The target is a DUF6247 family protein from Nocardiopsis.

Target sequence: MPADTPIIPQPEATPEALREAVSVLAPERLGEFQRELSRAEADQRASPGMQPLRVFSAKWSQFAALHRFPERSERMRSLEASLATEADPAKSREAIRAISDLLAEVDAEITFGARSARPNAH

Starting nanobody, numbered sequentially along the chain: QVQLVESGGGLVQSGDSLRLSCTASGRDFGFILKGWYRQAPGKRRELVADILIDGEPDYADSVKGRFTISRDNTKDTVYLQMNSLKPEDTAVYYCNAVSLDVLLRYWGKGTQVTVSS

This is the structural model for those sequences.
């Protein structure tokens, strides 16, 4: 269905591929992306056992997997708005669970299903 | 930068108990959810337990009654008490948290739990 067509394929988890994805999906976030990359590179040199580049790449791969589908972007926005205005604890818990479930779907695609590009295709 | 650091893994025998800890470091934005996933060799990563910002826990069916999740907000730490361990519980256990600020999940690097019969 056209509504489920992604804007881009899932990027490889490299800084260059992720930067290209952010430039298409959310160009206003490029400044944040670059600052976080620079910080992760510095932290990697200072404390490599914490794997800050792995954490950086995982975050932005998750961002791309979520937002490359317009319906996912809209659903997350709706859940965030609901959480921000909801006073009923039970309904707030439902929104948090729904956010967590959507992120779990995205993680499964990144980890086990989203190998749309061959690693050596370049 | 948010970093999650797990501790408490190890090798134990069937029937033993083990307590995992996970401490968040970096900017403190408040996490709406913290929890534990696990991944055994050749399997998908699966939810074990999570706990919401208000303390409400949830558990996978396979661990209900044996595992207890809790949090100490004064130490930015989440705990997983694992009792009556079985060989089937053998996996890498990953701490994770969902950030209020960006509504994305952060992952720790994992801690190994091995349960021998």
């Amino acid at each position: 269905m056209p509504a489920d067509t992604p804007i881009i394929p899932q990027p490889e988890a490299t800084p260059e591929a992720l930067r290209e994805a952010v430039s298409v999906l959310a160009p206003e976030r490029l400044g944040e992306f670059q600052r976080e990359l620079s910080r992760a590179e510095a932290d990697q040199r200072a404390s490599p056992g914490m794997q800050p580049l792995r954490v950086f790449s995982a975050k932005w791969s998750q961002f791309a997997a979520l937002h490359r589908f317009p319906e996912r972007s809209e659903r997350m926005r709706s859940l965030e708005a609901s959480l921000a205005t909801e006073a009923d604890p039970a309904k707030s818990r439902e929104a948090i669970r729904a956010i967590s479930d959507l992120l779990a779907e995205v993680d499964a695609e990144i980890t086990f299903g989203a190998r749309s590009a061959r690693p050596n295709a370049h | 930068q948010v970093q999650l650091v797990e501790s408490g893994g190890g090798l134990v025998q069937s029937g033993d108990s083990l307590r995992l800890s996970c401490t968040a470091s970096g900017r403190d934005f408040g996490f709406i959810l913290k929890g534990w996933y696990r991944q055994a060799p050749g399997k998908r990563r699966e939810l074990v337990a999570d706990i919401l910002i208000d303390g409400e826990p949830d558990y996978a069916d396979s661990v209900k009654g044996r595992f207890t999740i809790s949090r100490d907000n004064t130490k930015d730490t989440v705990y997983l008490q694992m009792n009556s361990l079985k060989p089937e519980d053998t996996a890498v256990y990953y701490c994770n948290a969902v950030s209020l600020d960006v509504l994305l999940r952060y992952w720790g690097k994992g801690t190994q739990v091995t349960v021998s019969s």

No experiment stands behind the structures or binding outcomes described here; all are predictions.

In the first round, variant Leu104Val shows a predicted loss in affinity against the starting design. Leu104, in the binder's CDR3 loop, rests against target Lys59, Gln62 and Phe63. Valine reaches only Lys59, and neighbouring binder Arg105 loses its contact with target Leu103. The shorter side chain probably cannot span this patch, and leucine stays.

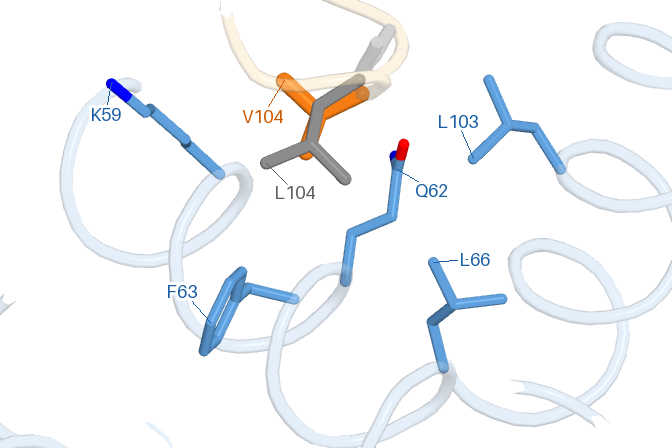
Leu104Val near target Lys59, Gln62 and Phe63, with the old side chain in gray, the new one in orange and target residues in blue. These views use one predicted model apiece and draw its polar contacts as dashes; the discussion ignores those that don't recur across predictions.

The Leu103Lys variant is predicted to bind far more weakly than the starting design, which remains the best design so far. In CDR3, the binder's Leu103 lies against target Met76, Glu80 and Ile99. With lysine, no reliable complex is predicted, so there are no new contacts to examine. A plausible inference is that burying a charge between methionine and isoleucine costs more than the nearby glutamate can repay.

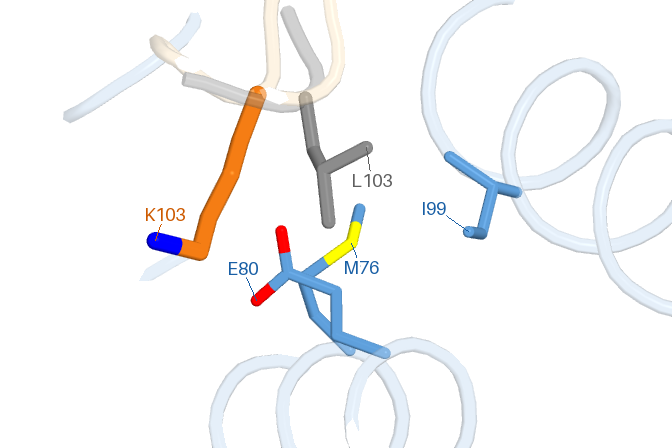
Binder swap Leu103Lys with target Met76, Glu80 and Ile99.

Leu52Tyr brings essentially no change in predicted binding. Leucine at this CDR2 position touches target Arg93, Ile96 and Arg97. Tyrosine keeps the first two contacts and forms a hydrogen bond to Arg97, while binder Asp58 loses touch with that arginine. The gain and the loss may cancel, and the swap is not carried forward.

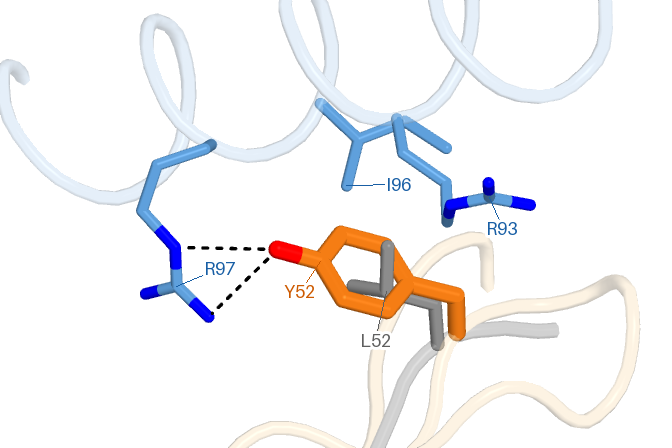
Leu52Tyr beside target Arg93, Ile96 and Arg97.

Variant Leu52Phe, modelled against the target, shows about the same affinity as the best design so far. The ring preserves leucine's packing with target Arg93 and Ile96, but both it and binder Asp58 lose contact with target Arg97. Since phenylalanine fares like tyrosine without the hydroxyl, that group's hydrogen bond seems to add little. Leu52 is retained.

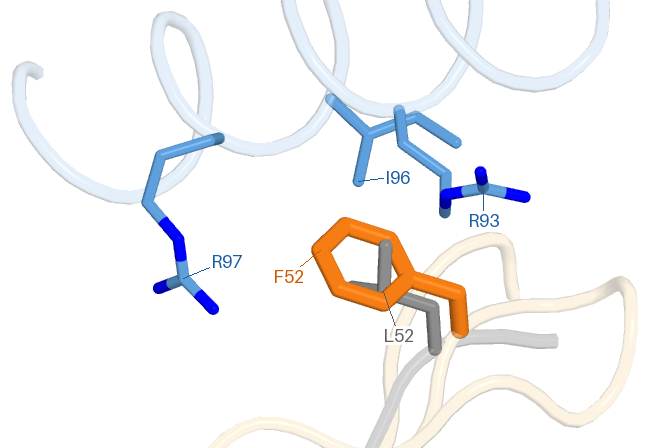
Leu52Phe beside target Arg93, Ile96 and Arg97.

The Asp50Tyr variant is expected to bind far more weakly than the best design so far. Asp50, in the binder's CDR2, forms a salt bridge with target Arg97, whereas the tyrosine variant cannot be placed on the target with confidence. The swap both removes a complementary charge and adds a bulky ring, and either could be responsible. The aspartate stays.

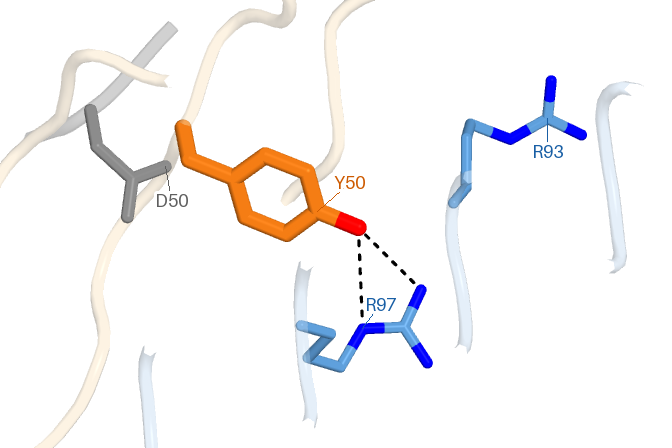
Asp50Tyr with target Arg93 and Arg97.

Val98Met gives a much worse binder in the prediction. Val98, in CDR3, touches target Leu103, and methionine extends to Ile99 and Ser100 as well, but the binder shifts on the target. Binder Leu100 gains contact with target Ile99, and binder Arg105 gains packing with target Ala104 and a salt bridge to Asp107. Meanwhile, binder Arg44 and Leu104 part from target Phe112 and Phe63, respectively. The long side chain may win its extra contacts by displacing a better overall fit, and it is not kept.

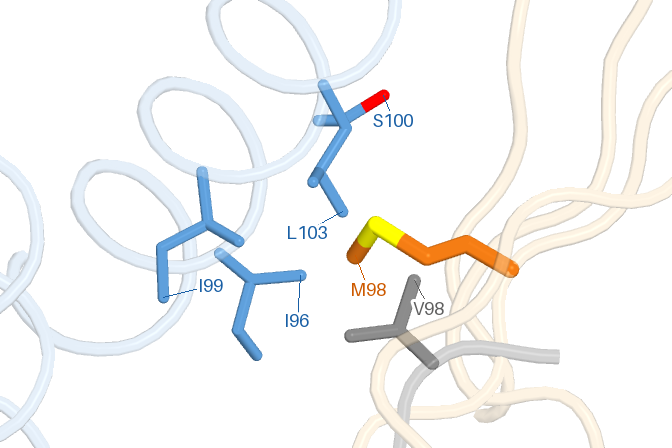
Val98Met among target Ile96, Ile99, Ser100 and Leu103.

Variant Leu104Phe shows a large computed loss in affinity. The ring keeps leucine's contacts with target Lys59 and Gln62 but exchanges Phe63 for Ala58. Elsewhere, binder Leu33 loses target Ile96 and binder Val98 loses target Leu103, although binder Leu100 gains target Ile99. With both a smaller and a larger hydrophobic residue faring worse, this site appears to select for the shape of leucine, which is retained.

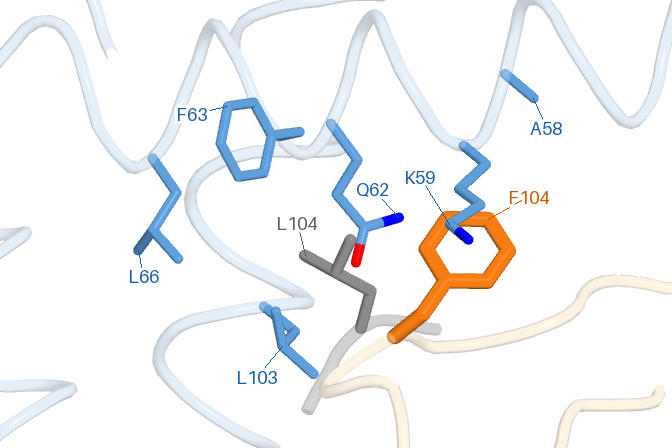
Leu104Phe with target Ala58, Lys59, Gln62 and Phe63.

The Ile32Phe variant is predicted to show much weaker binding than the best design so far. Either residue at this CDR1 position contacts target Ile96, but with phenylalanine the binder sits differently. Binder Leu33, Asp58 and Leu104 lose target Ile96, Arg97 and Phe63, respectively, while binder Leu100 meets target Ile96 and Ile99 and binder Arg105 pairs with target Asp107. The penalty may come from this wider rearrangement, since the local contact survives. The swap is dropped.

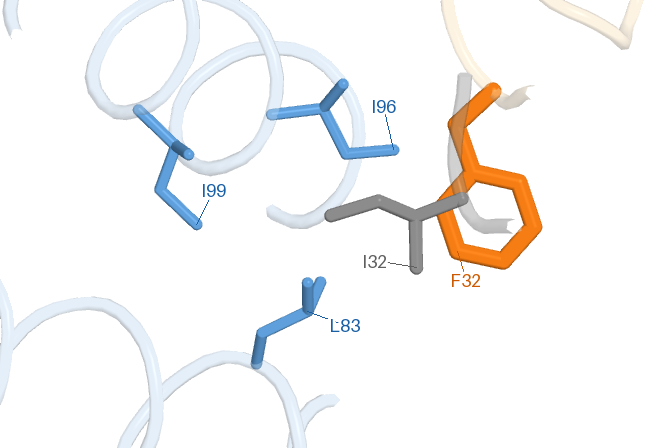
Ile32Phe near target Leu83, Ile96 and Ile99.

Leu103Asp yields a far worse predicted binder. Leucine's packing with target Met76, Glu80 and Ile99 gives way to a carboxylate close to the like charge of Glu80. The binder moves, making new contacts with target Ser100 and Ala104, while its Val98 and Leu104 lose target Leu103 and Phe63. Repulsion probably contributes, but charges of both signs have now fared badly here, which points to lost hydrophobic packing as the shared cause. The starting design still stands.

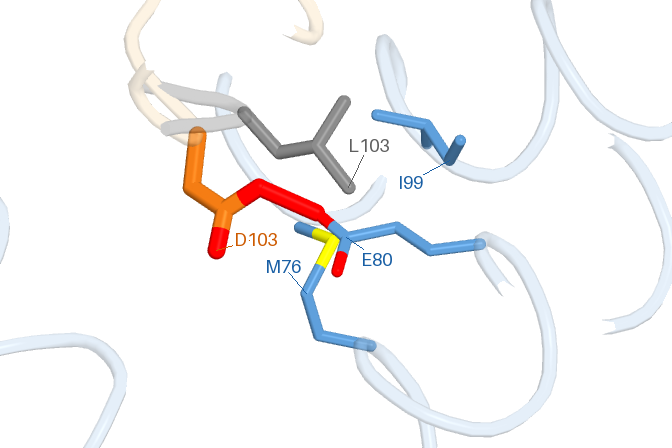
Binder swap Leu103Asp with target Met76, Glu80 and Ile99.

Variant Val98Ile, modelled against the target, shows a gain in affinity. Isoleucine keeps valine's contact with target Leu103 and adds Ser100, without the shift seen with methionine. It retains valine's branching near the backbone and is only one carbon larger, so it plausibly fills a small space without disturbing its neighbours. The swap is carried forward, and this variant becomes the best design so far.

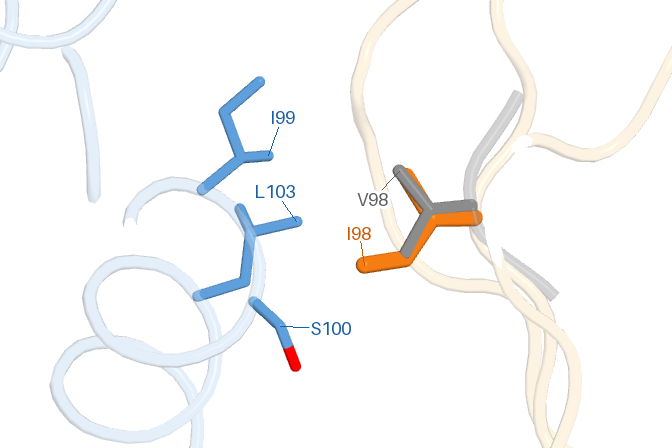
Val98Ile against target Ile99, Ser100 and Leu103.

The Val102Asp variant is expected to bind more strongly than the best design so far. Val102, in CDR3, only grazes target Lys59, whereas aspartate forms a salt bridge with it. Binder Tyr106 also gains contact with that lysine relative to the preceding design, and binder Lys109 meets target Gln51. Charge pairing is the likely source of the gain. Binder Leu104 loses target Phe63, so that contact appears dispensable and is unlikely by itself to explain the earlier losses. The best design so far now carries Val98Ile+Val102Asp.

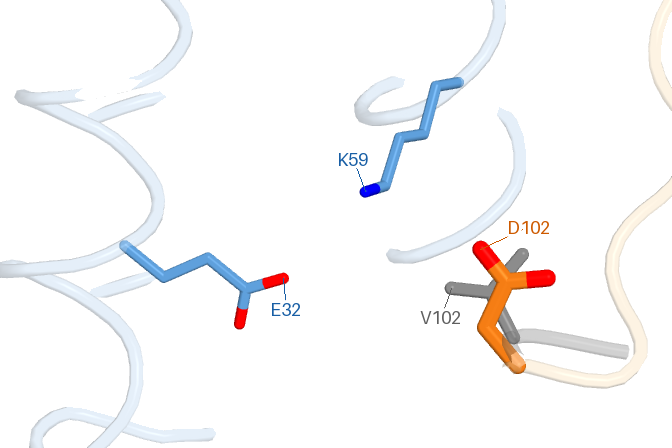
Val102Asp with target Glu32 and Lys59.

Ile32Val leaves predicted binding about where it is. The smaller CDR1 side chain still touches target Ile96, although binder Leu103 loses its contact with target Met76. Isoleucine's extra carbon seems to matter little at this position, but removing it offers no advantage, and Ile32 stays.

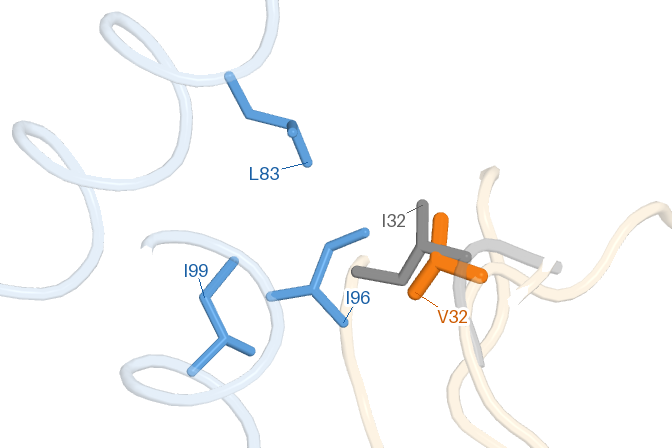
Ile32Val near target Leu83, Ile96 and Ile99.

Variant Ile32Trp shows no appreciable change in computed affinity and is not adopted. Tryptophan keeps the contact with target Ile96 and extends to Leu83. Tolerance of so large a ring means that bulk alone cannot explain the result for Ile32Phe. That swap was made before Val98Ile+Val102Asp was in place, and the contacts do not settle whether ring shape or the changed background makes the difference.

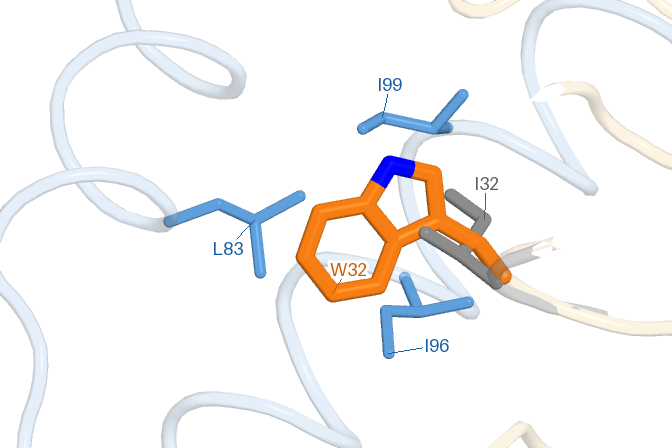
Ile32Trp near target Leu83, Ile96 and Ile99.

The Pro57Glu variant is expected to bind on par with the best design so far. Pro57, in the binder's CDR2, makes only glancing contact with target Arg97, and glutamate does the same. No salt bridge forms, which suggests that an opposite charge needs suitable placement as well as proximity to help. Proline is retained.

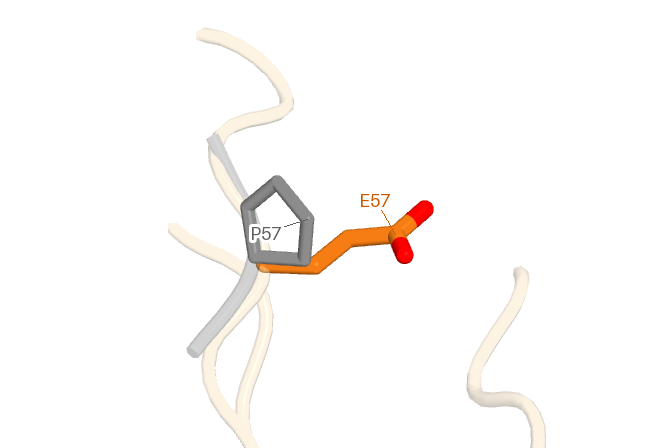
Pro57Glu, with no target residue close enough to be drawn.

Asp54Glu makes no real difference to predicted binding. Asp54, in CDR2, forms a salt bridge with target Arg93. The longer glutamate scarcely meets that arginine, and binder Glu56 loses contact with it too. This bridge may contribute little, or the retained negative charge may still offer some attraction at a distance. The swap is set aside.

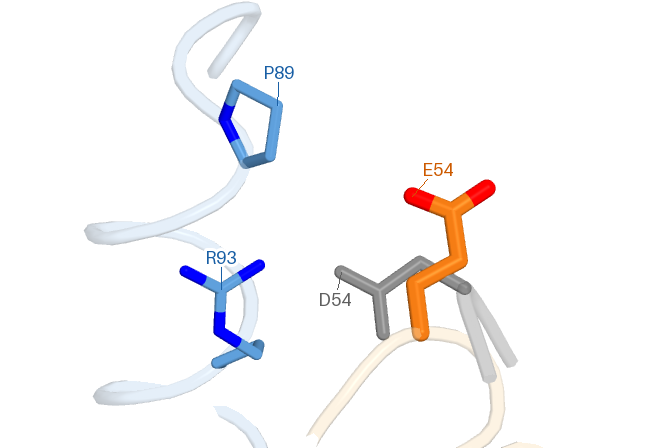
Asp54Glu with target Pro89 and Arg93.

Variant Pro57Met, modelled against the target, has essentially unchanged affinity. Where proline brushes target Arg97, methionine finds no consistent partner. With a charged and a hydrophobic replacement both neutral, binder position 57 appears to lie outside the working interface, and it is left as proline.

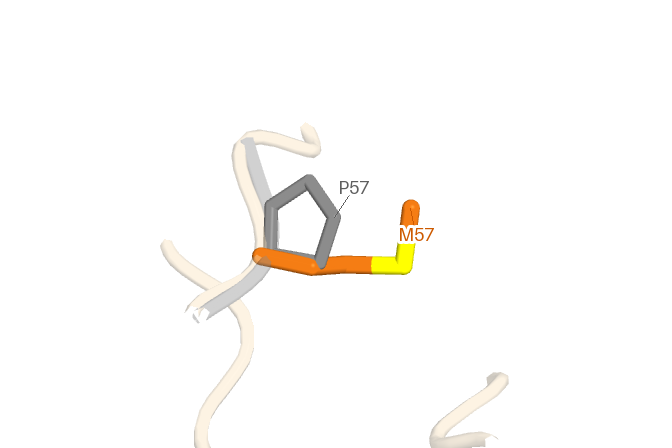
Pro57Met, with no target residue near enough to appear.

The Ile98Tyr variant is expected to bind far more weakly than the best design so far. In that design, binder Ile98 nestles against target Ile99, Ser100 and Leu103, while with tyrosine the prediction yields no dependable arrangement of the two proteins. Taken with the methionine result, this suggests a tight space that accepts isoleucine but not a longer chain or a ring. Ile98 is kept.

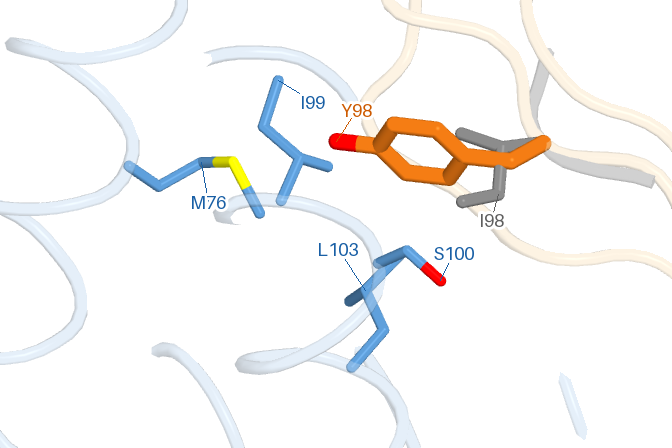
Ile98Tyr laid onto the earlier design's pose, with target Met76, Ile99, Ser100 and Leu103.

Leu52Met produces no clear change in predicted binding. In the best design so far, binder Leu52 contacts target Arg93 and Arg97, and the flexible methionine adds Ile96. As with the aromatic swaps, the position seems to accommodate different sizeable side chains without rewarding their particular contacts. Leucine remains.

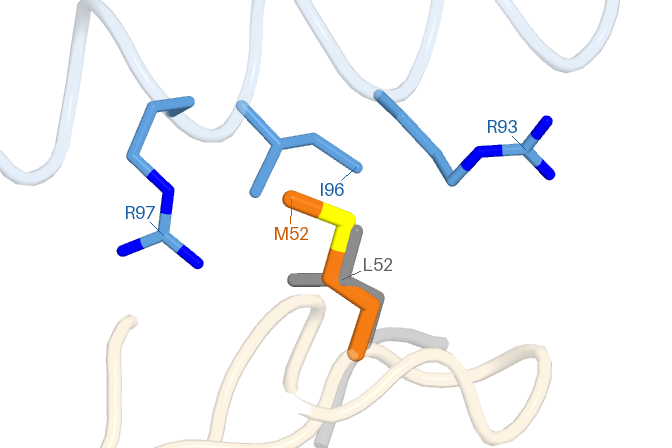
Leu52Met beside target Arg93, Ile96 and Arg97.

Variant Arg105Gln shows a predicted loss in affinity. Arg105, in the binder's CDR3, hydrogen bonds to both the side chain and backbone of target Ser100, lies against target Leu103, and bonds through its own backbone to target Gln62. Glutamine keeps the Gln62 and Leu103 contacts but trades the Ser100 bonds for bonding to the backbone of Leu103. Contact with target Ile99 also passes from binder Ile98 to Ile32. Arginine's reach and charged, hydrogen-bonding tip probably suit this site better, and it is retained.

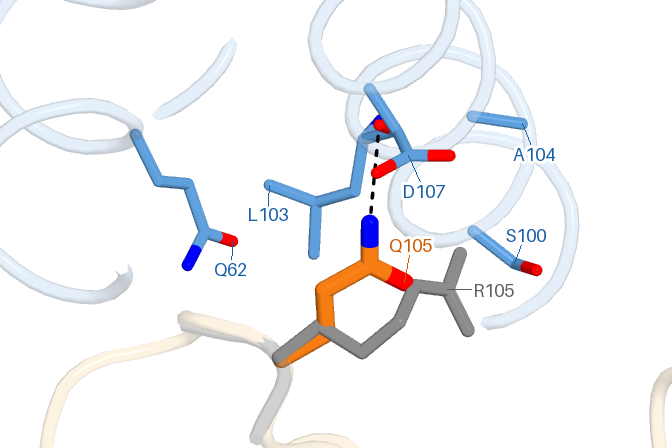
Arg105Gln with target Gln62, Ser100, Leu103, Ala104 and Asp107.

The best design overall is Val98Ile+Val102Asp. It is predicted to bind far better than the starting nanobody, and its interface is modelled with confidence.

Final sequence: QVQLVESGGGLVQSGDSLRLSCTASGRDFGFILKGWYRQAPGKRRELVADILIDGEPDYADSVKGRFTISRDNTKDTVYLQMNSLKPEDTAVYYCNAISLDDLLRYWGKGTQVTVSS

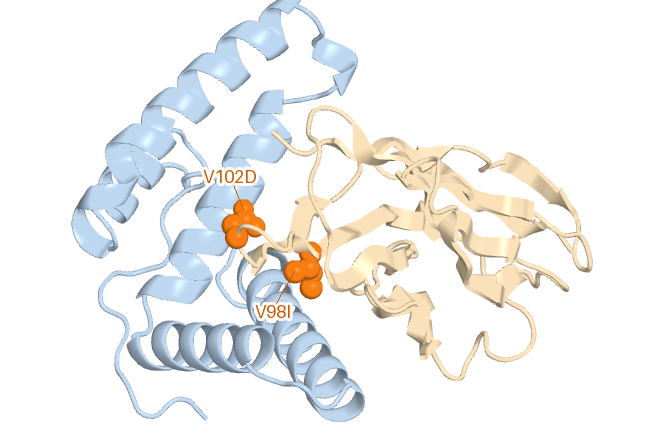
The whole final complex, with the target in pale blue, the binder in pale orange and the side chains of Val98Ile+Val102Asp as orange spheres.

Against this target, the predictions favour a binder whose CDR3 fits the helices closely. They prefer a compact, branched hydrophobic residue at binder position 98, with isoleucine the best of those tried against target Ile99, Ser100 and Leu103, and an aspartate at position 102 to pair with target Lys59. They also favour leucine at binder position 103 for the patch around target Met76 and Ile99, leucine at 104 against target Lys59 and Gln62, and arginine at 105 to hydrogen bond with target Ser100. In CDR2, they support keeping Asp50 opposite target Arg97.

Binder positions 52, 54 and 57 tolerate the swaps tried but gain nothing from them. Position 32 accepts valine or tryptophan in the improved design, although phenylalanine fares badly in the starting one. The changes the predictions disfavour elsewhere in the binder are a charge of either sign at 103, a long or aromatic side chain at 98, a smaller or bulkier residue at 104, glutamine at 105 and tyrosine at 50. Additional contacts are a poor guide by themselves, and the modelled gains come from modest swaps that match local shape or charge while leaving the binder seated as it was.